A two-helix minibinder against an algal small ubiquitin-related modifier

The site posed a mixed chemical problem. It ran from a loop near the target's amino terminus, across a strand, to a helix, and scattered nonpolar patches among lysines and an arginine. A binder had to cover those patches while accommodating long, flexible, positively charged side chains. The target was the small ubiquitin-related modifier from the Closterium peracerosum-strigosum-littorale complex. Every structure and every effect on binding described here came from computation rather than experiment.

Target sequence: MAEGKQAKVEAITLKVVAQDGTEVSFKVKPKTKFSKLFQAYSDRKGFKLDTMRFLYHGDRVLGDNTPAELGIEDNDHIEVMVEQLGGGRHSQQQYLVR

Starting binder, 63 residues: MLEEIKEIREYYIRQYNMVDDILYDRAGELSDRTFAKLTFIFDNLADIINALHEIEEELEAEQ

Co-folded model of the target and the binder:
């Protein structure tokens, strides 16, 4: 935080990889909380946020974490685990047990 | 000229932030094609901003 105005901008590419191998790439600023990314992913895929777990190198990533504090690098992968029957639908919470 | 370059950079920073907001706040409304195009635009805005910053540094170093 050296200047009062942003002189340069930085964003990294994070690839969110589902269990079926599909990927969605997001541009994420290093200090943006992951809750923003998780919500955007949830919105695009139609999964409920509470049915998903996001992992970085096997460790759970929480919504209050940021890429900067976890040392995440450009083009790194975030794995997402989704517990659903039939996949892809966003109204199946009554039969999910986690 | 330095001040003019700074004004251009600040303009593009505002556009960059607006595109970022669309990508996140409207993520569920965007088709895959539109999402990809806006991501491409976001990247290009970043490149423009950072190139303008480099010009500013060069001009400042010449003083």
């Amino acid at each position: 935080m050296a200047e009062g105005k942003q002189a340069k901008v930085e964003a990294i590419t994070l690839k969110v990889v589902a269990q079926d191998g599909t990927e969605v790439s997001f541009k994420v600023k290093p200090k943006t909380k992951f809750s923003k990314l998780f919500q955007a992913y949830s919105d695009r895929k139609g999964f409920k946020l509470d049915t998903m777990r996001f992992l970085y190198h096997g460790d759970r990533v929480l919504g209050d974490n940021t890429p900067a504090e976890l040392g995440i690098e450009d083009n790194d992968h975030i794995e997402v685990m989704v517990e659903q029957l039939g996949g892809g639908r966003h109204s199946q919470q009554q039969y999910l047990v986690r | 000229m330095l001040e003019e370059i700074k004004e251009i950079r600040e303009y593009y920073i505002r556009q960059y932030n607006m595109v970022d907001d669309i990508l996140y706040d409207r993520a569920g409304e965007l088709s895959d094609r539109t999402f990809a195009k806006l991501t491409f635009i976001f990247d290009n805005l970043a490149d423009i901003i950072n190139a303008l910053h480099e010009i500013e540094e060069e001009l400042e170093a010449e003083q």

The binder presented two helices joined by a short loop. Each variant was made from the best design so far, initially the starting binder, and compared with it. Edits were carried forward only where stated.

With tyrosine in place of the binder's His53, the predicted hold on the target loosened greatly. The histidine, in the second helix, had rested against Ala7 and Lys8 in the target's loop. The variant could not be placed on the target with confidence, so there were no new contacts to explain why the larger ring fared badly here.

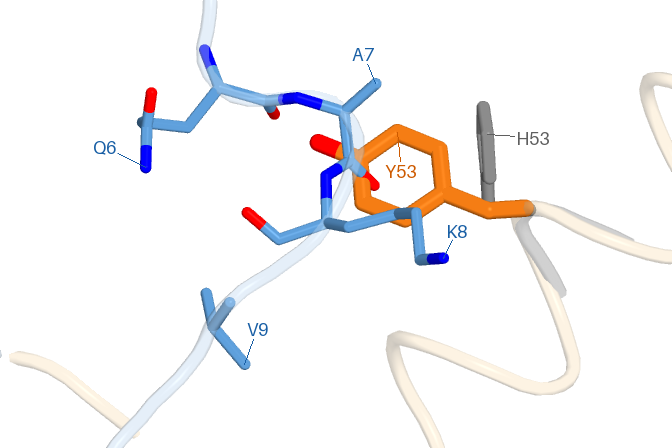
Tyrosine in place of His53, overlaid on the earlier pose near target Gln6 to Val9, with the old side chain gray, the new one orange and target residues blue. Throughout, dashed lines are the polar contacts of just the one model drawn; only those that persist from model to model count as bonds in the text.

With glycine in place of Ala27, alanine in place of Ser31 and histidine in place of Asn50, the binder was expected to bind far less avidly. Ala27 had nestled against target Ala40 and Arg44, Ser31 had only grazed Arg44, and Asn50 had hydrogen-bonded to the backbone of target Val9. No reliable complex emerged, and no single edit could be blamed.

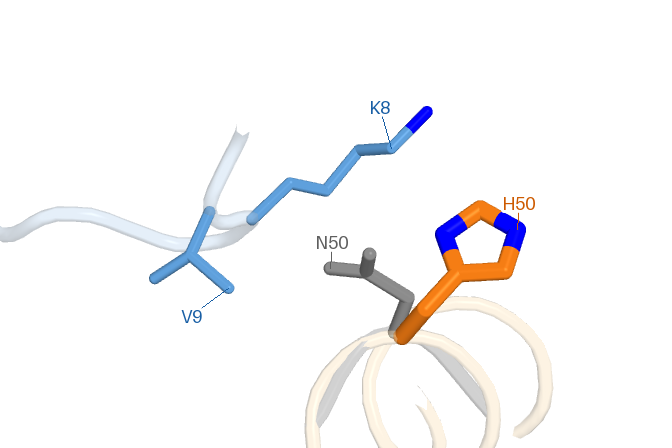
Histidine in place of Asn50, overlaid on the earlier pose near target Lys8 and Val9.

Serine in place of Phe35, with phenylalanine in place of His53, was a major setback for predicted binding and left the binder's position uncertain. Phe35, in the second helix, had lain against target Phe26 and Arg44. A small polar serine probably could not cover that surface, although the new ring beside the target's loop may also have contributed.

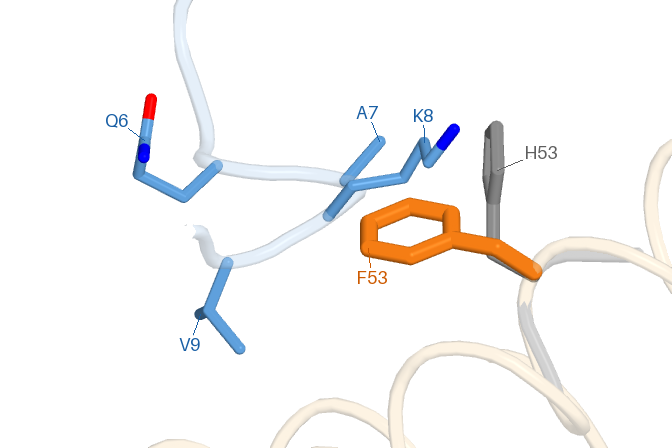
Phenylalanine in place of His53, overlaid on the earlier pose near target Gln6 to Val9.

For glutamine in place of Glu10, tyrosine in place of Ala27 and leucine in place of Ala46, the computed verdict was much weaker binding, with no dependable pose. Glu10 had formed a salt bridge with target Lys5, which neutral glutamine could not keep. The other edits added bulk beside the target's helix and its Val9, so crowding was also possible.

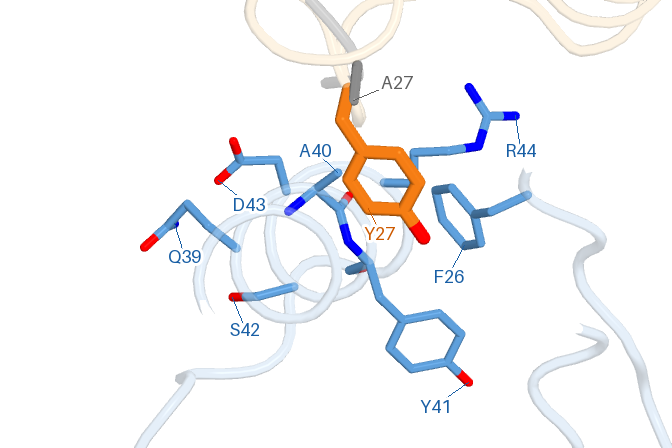
Tyrosine in place of Ala27, overlaid on the earlier pose near target Phe26, Ala40 and Arg44.

Histidine in place of Ala46, introduced alone, severely compromised the predicted affinity. The alanine, in the second helix, had only brushed target Val9, and the variant had no trustworthy bound structure. A residue that makes little contact may still have little room, which would fit the poor showing of leucine there too.

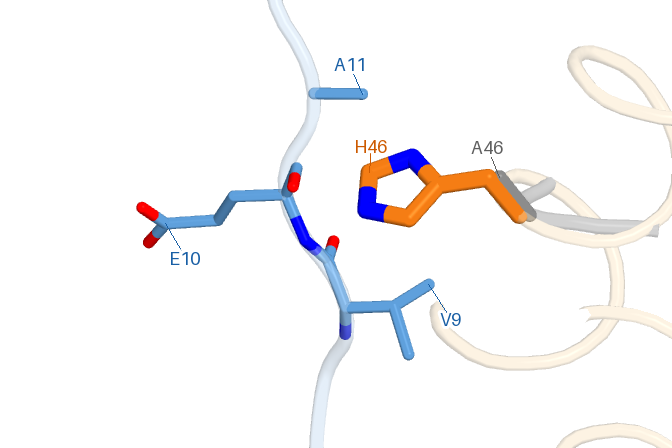
Histidine in place of Ala46, overlaid on the earlier pose near target Val9, Glu10 and Ala11.

Leucine in place of Ala27, leucine in place of Phe42 and tyrosine in place of His53 made a steep predicted regression, without a credible complex. Phe42 had covered target Ala11 and Lys27, and leucine offered less surface for that job. However, the tyrosine had already fared badly alone in this background, so the result said little about either leucine.

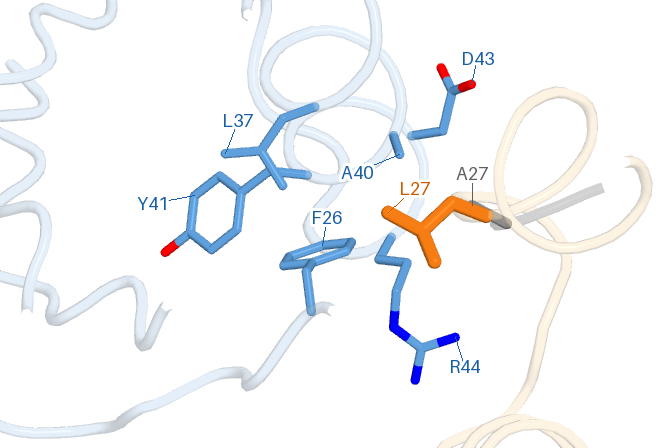
Leucine in place of Ala27, overlaid on the earlier pose near target Phe26, Ala40 and Arg44.

With tyrosine in place of Arg9, tyrosine in place of Asp20 and glutamate in place of Ala61, the predicted hold tightened. In the first helix, Asp20 had formed a salt bridge with target Lys29. Tyr20 instead lay against target Val28 and Lys29 and hydrogen-bonded to Thr32 and the Lys29 backbone, using both the nonpolar and polar character of tyrosine. Tyr9 touched target Ala7, as the arginine had, but its backbone partner for hydrogen bonding shifted from Gln6 to Ala7. Position 61 made no steady contact before or after.

Elsewhere, binder Asp25 gained a salt bridge with target Lys36, and binder Glu54 one with target Lys8. The credit could not be divided among the three edits, and all were carried forward in the new best design so far.

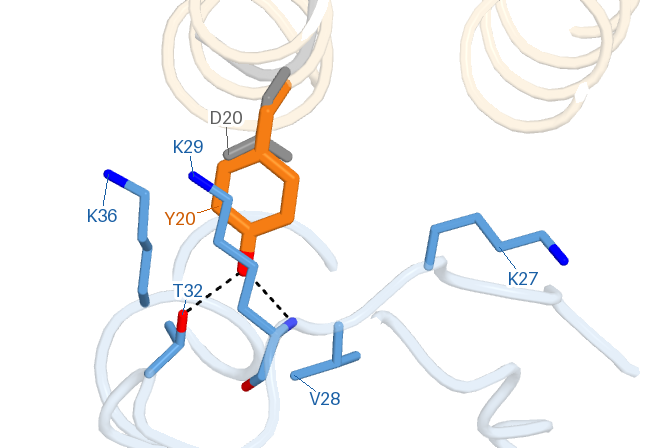
Tyrosine in place of Asp20, with target Val28, Lys29 and Thr32.

With asparagine in place of Asp43, the binder was expected to bind much less avidly, and its placement became unreliable. The aspartate, in the second helix, had formed a salt bridge with Lys27 on the target's strand. Asparagine has nearly the same shape but is neutral, which suggested that the charge itself mattered.

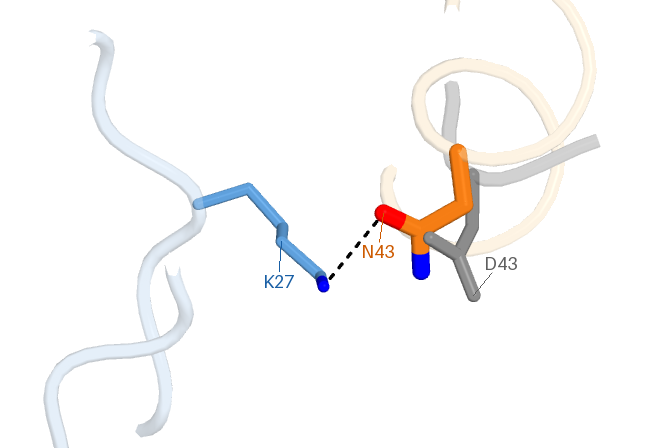
Asparagine in place of Asp43, with target Lys27.

Tyrosine in place of Asp32 was a large setback for modelled binding. The aspartate, just after the binder's loop, had paired with Arg44 on the target's helix. No convincing complex was found with tyrosine, plausibly because a bulky neutral ring could not replace that salt bridge.

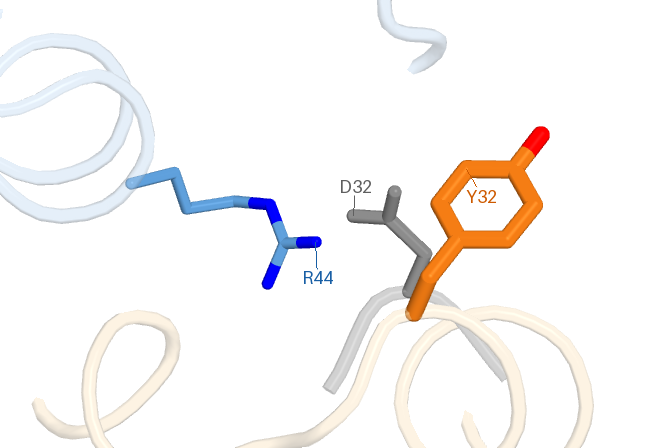
Tyrosine in place of Asp32, overlaid on the earlier pose near target Arg44.

For aspartate in place of Asn50, the computed verdict was essentially unchanged binding. The asparagine had touched target Lys8 and hydrogen-bonded to the Val9 backbone, whereas aspartate only skimmed both, and binder Glu54 stopped packing against Lys8. Either these contacts were worth little or the added negative charge near a lysine offset their loss. The edit was not kept.

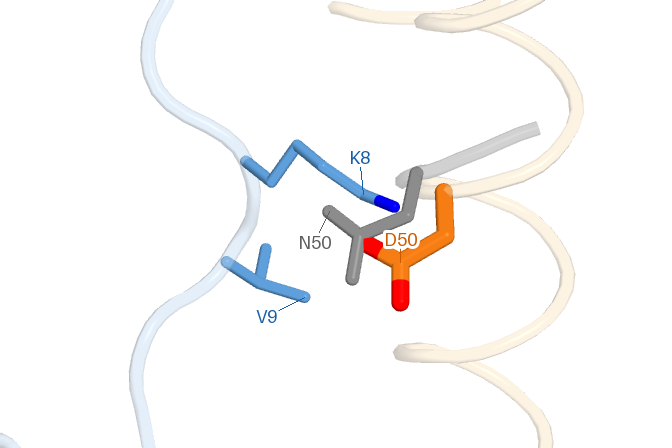
Aspartate in place of Asn50, with target Lys8 and Val9.

Methionine in place of Phe35, with glutamate in place of His53, sharply reduced the predicted affinity and gave no secure pose. In this background Phe35 had touched target Val24, Phe26 and Arg44, while His53 had lain against Ala7 and Lys8 and hydrogen-bonded to the Lys5 backbone. Both edits replaced a flat ring with a flexible chain, and either might have been costly.

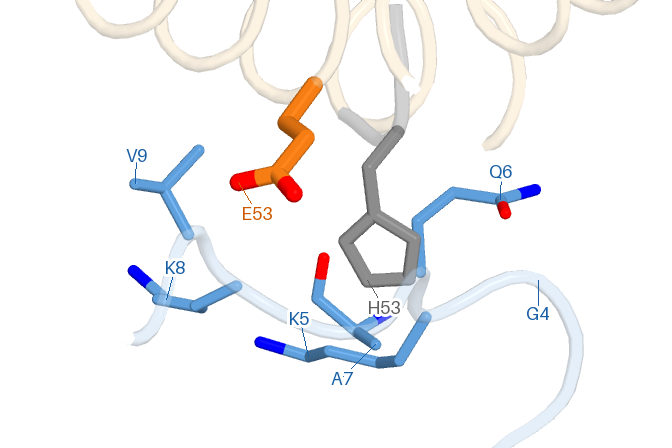
Glutamate in place of His53, with the target stretch from Gly4 to Val9.

Isoleucine in place of Asp43 was a marked predicted regression from the best design so far, and the complex could not be modelled reliably. Isoleucine might pack along the carbon chain of target Lys27 but could not pair with its charge. Together with the asparagine result, this pointed to a need for an acid.

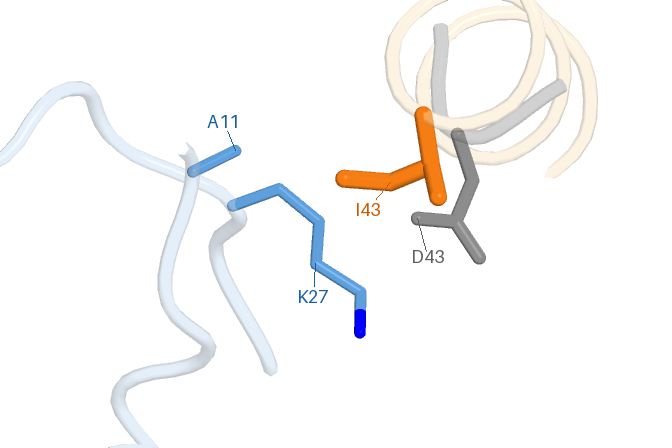
Isoleucine in place of Asp43, with target Ala11 and Lys27.

With glutamine in place of Tyr20, arginine in place of Asp43 and valine in place of Ile49, the predicted hold loosened drastically and no clear pose remained. The edits removed the ring beside target Val28 and Lys29, set a positive charge opposite target Lys27, and shortened a side chain that had touched target Val9. Losing the acid might have sufficed, given the earlier results.

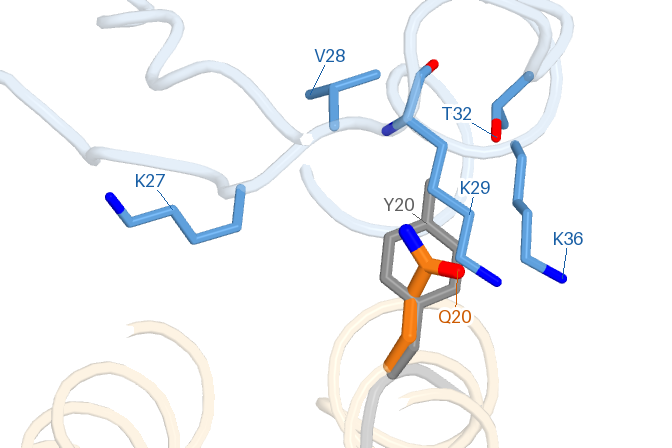
Glutamine in place of Tyr20, overlaid on the earlier pose near target Val28, Lys29 and Thr32.

With phenylalanine in place of Asn17 and methionine in place of Phe35, the binder was expected to bind far less avidly, and its position was unresolved. Asn17, in the first helix, had hydrogen-bonded to target Lys29, a bond phenylalanine's side chain could not make. Methionine again removed the ring beside target Phe26, leaving two candidate causes.

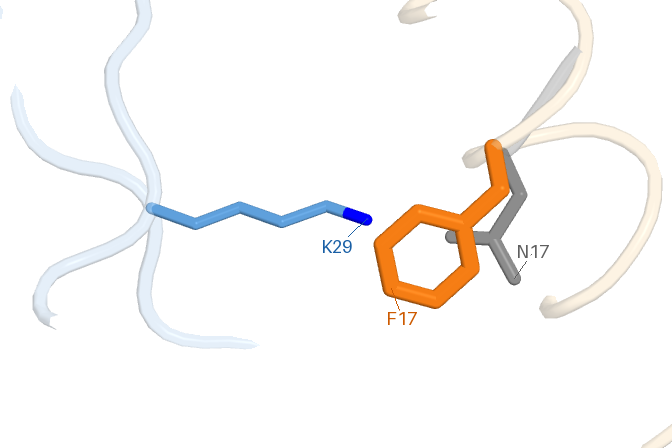
Phenylalanine in place of Asn17, overlaid on the earlier pose near target Lys29.

Arginine in place of Tyr24, asparagine in place of Phe35 and aspartate in place of Glu57 were together a severe setback for predicted binding, with no firm placement. Tyr24 had touched target Phe26, Lys36, Leu37 and Ala40 and hydrogen-bonded to the Lys27 backbone, while Glu57 had scarcely reached target Lys5. Repulsion between the arginine and Lys36, or the loss of Phe35, could have been responsible.

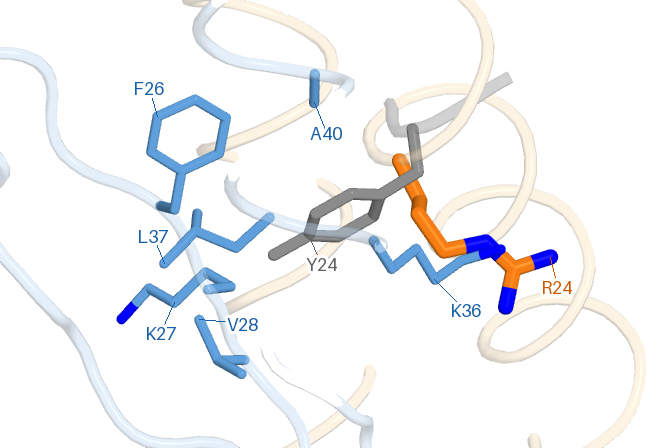
Arginine in place of Tyr24, overlaid on the earlier pose near target Phe26, Lys36, Leu37 and Ala40.

For leucine in place of Tyr24 together with tyrosine in place of His53, the computed verdict was stronger binding. Leu24 kept only the contact with target Lys36. Tyr53 gave up the histidine's hydrogen bond but spread along target Lys5, Gln6, Ala7 and Lys8. Elsewhere, binder Asp21 gained a salt bridge with target Lys36, and binder Tyr16 and Tyr20 gained packing against target Lys29 and Thr32, respectively.

Both edits were carried forward. The same tyrosine at position 53 had fared very badly in the starting binder, so its effect evidently depended on context. The smaller leucine, or the edits already kept, may have let the helices settle differently, but no variant separated these possibilities.

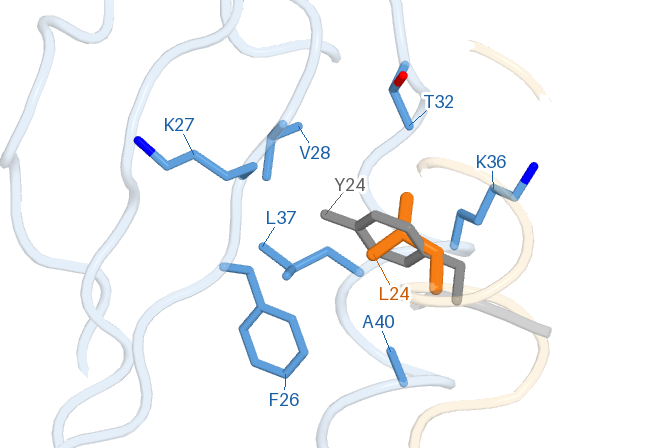
Leucine in place of Tyr24, with target Phe26, Lys27, Lys36, Leu37 and Ala40.

Methionine in place of Leu23, with histidine in place of Ala46, greatly compromised the predicted affinity and yielded no reliable structure. Leu23 had made no lasting contact with the target. The histidine, near target Val9, was the likelier cause, since it had been damaging alone in the starting binder.

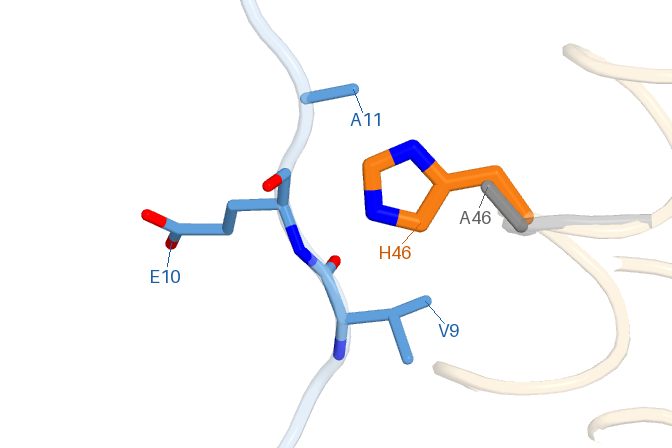
Histidine in place of Ala46, overlaid on the earlier pose near target Val9, Glu10 and Ala11.

Arginine in place of Met18 was a predicted improvement on the best design so far and was carried forward. Neither side chain, in the first helix, touched the target steadily, and the recently gained packing by binder Tyr16 and Tyr20 disappeared. The contacts did not explain the gain, though an effect on the binder's own helix was conceivable.

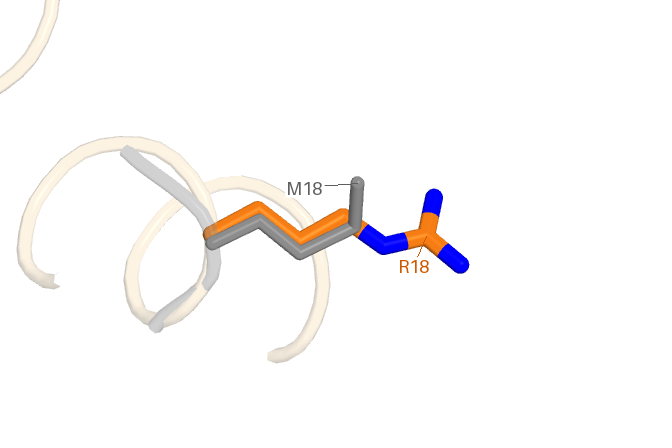
Arginine in place of Met18, with no target residue close enough to be drawn.

With lysine in place of Tyr9, the predicted hold loosened. The tyrosine had rested against target Gln6 and hydrogen-bonded to the Ala7 backbone, whereas lysine made no steady contact. Binder Lys6 and Tyr53 also lost their contacts with Gln6, suggesting that the ring helped keep this stretch of the target against both helices. The tyrosine was retained.

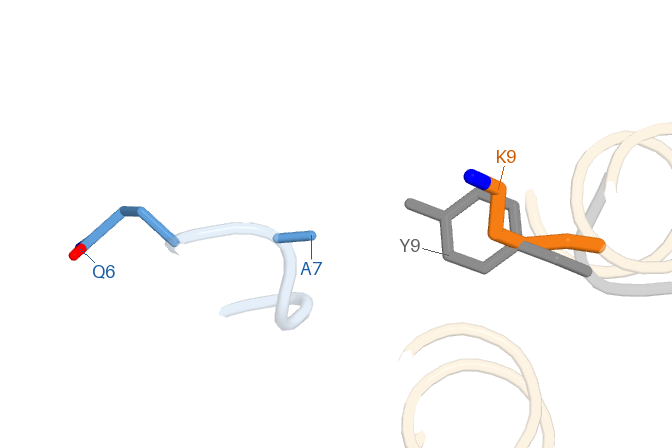
Lysine in place of Tyr9, with target Gln6 and Ala7.

The best design overall carried Tyr9, Arg18, Tyr20, Leu24, Tyr53 and Glu61. It was predicted to bind far better than the starting binder, and its interface was modelled with confidence.

Final sequence: MLEEIKEIYEYYIRQYNRVYDILLDRAGELSDRTFAKLTFIFDNLADIINALYEIEEELEEEQ

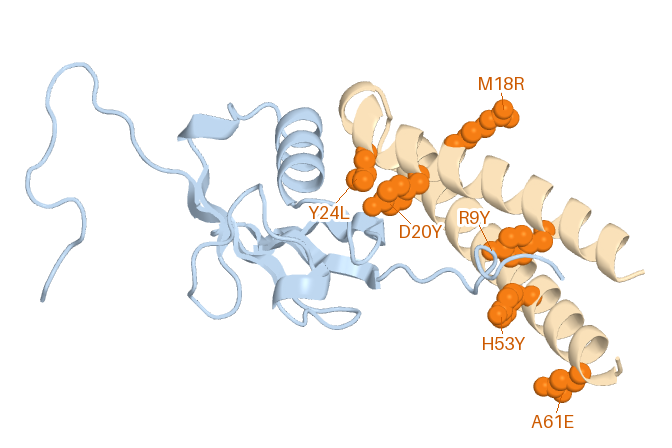
The whole final complex, with the target pale blue, the binder pale orange and the side chains that differ from the start as orange spheres.

The predictions favored a binder that met the target's positive charges with well-placed acids. The clearest cases were binder Asp43 opposite target Lys27 and Asp32 opposite Arg44, where single neutral replacements were very costly. Binder Asp21 and Asp25 also paired with target Lys36, and Glu54 with Lys8. Not every salt bridge was needed, since the favored design set Tyr20 beside target Lys29 where an aspartate had been.

Along the target's loop from Gln6 to Lys8, the predictions favored tyrosine at binder position 9 and, in the company of Leu24 and the earlier edits, at position 53. Binder Phe35 against target Phe26 and Arg44, Phe42 against Ala11 and Lys27, and the small Ala27 against the target's helix also seemed worth keeping, although they were changed only in combinations. Position 50 accepted asparagine or aspartate, and arginine was preferred to methionine at position 18 without touching the target. The changes to avoid, on these predictions, were removing the acid at binder position 32 or 43, adding bulk at position 46, and trading the ring at position 9 for lysine.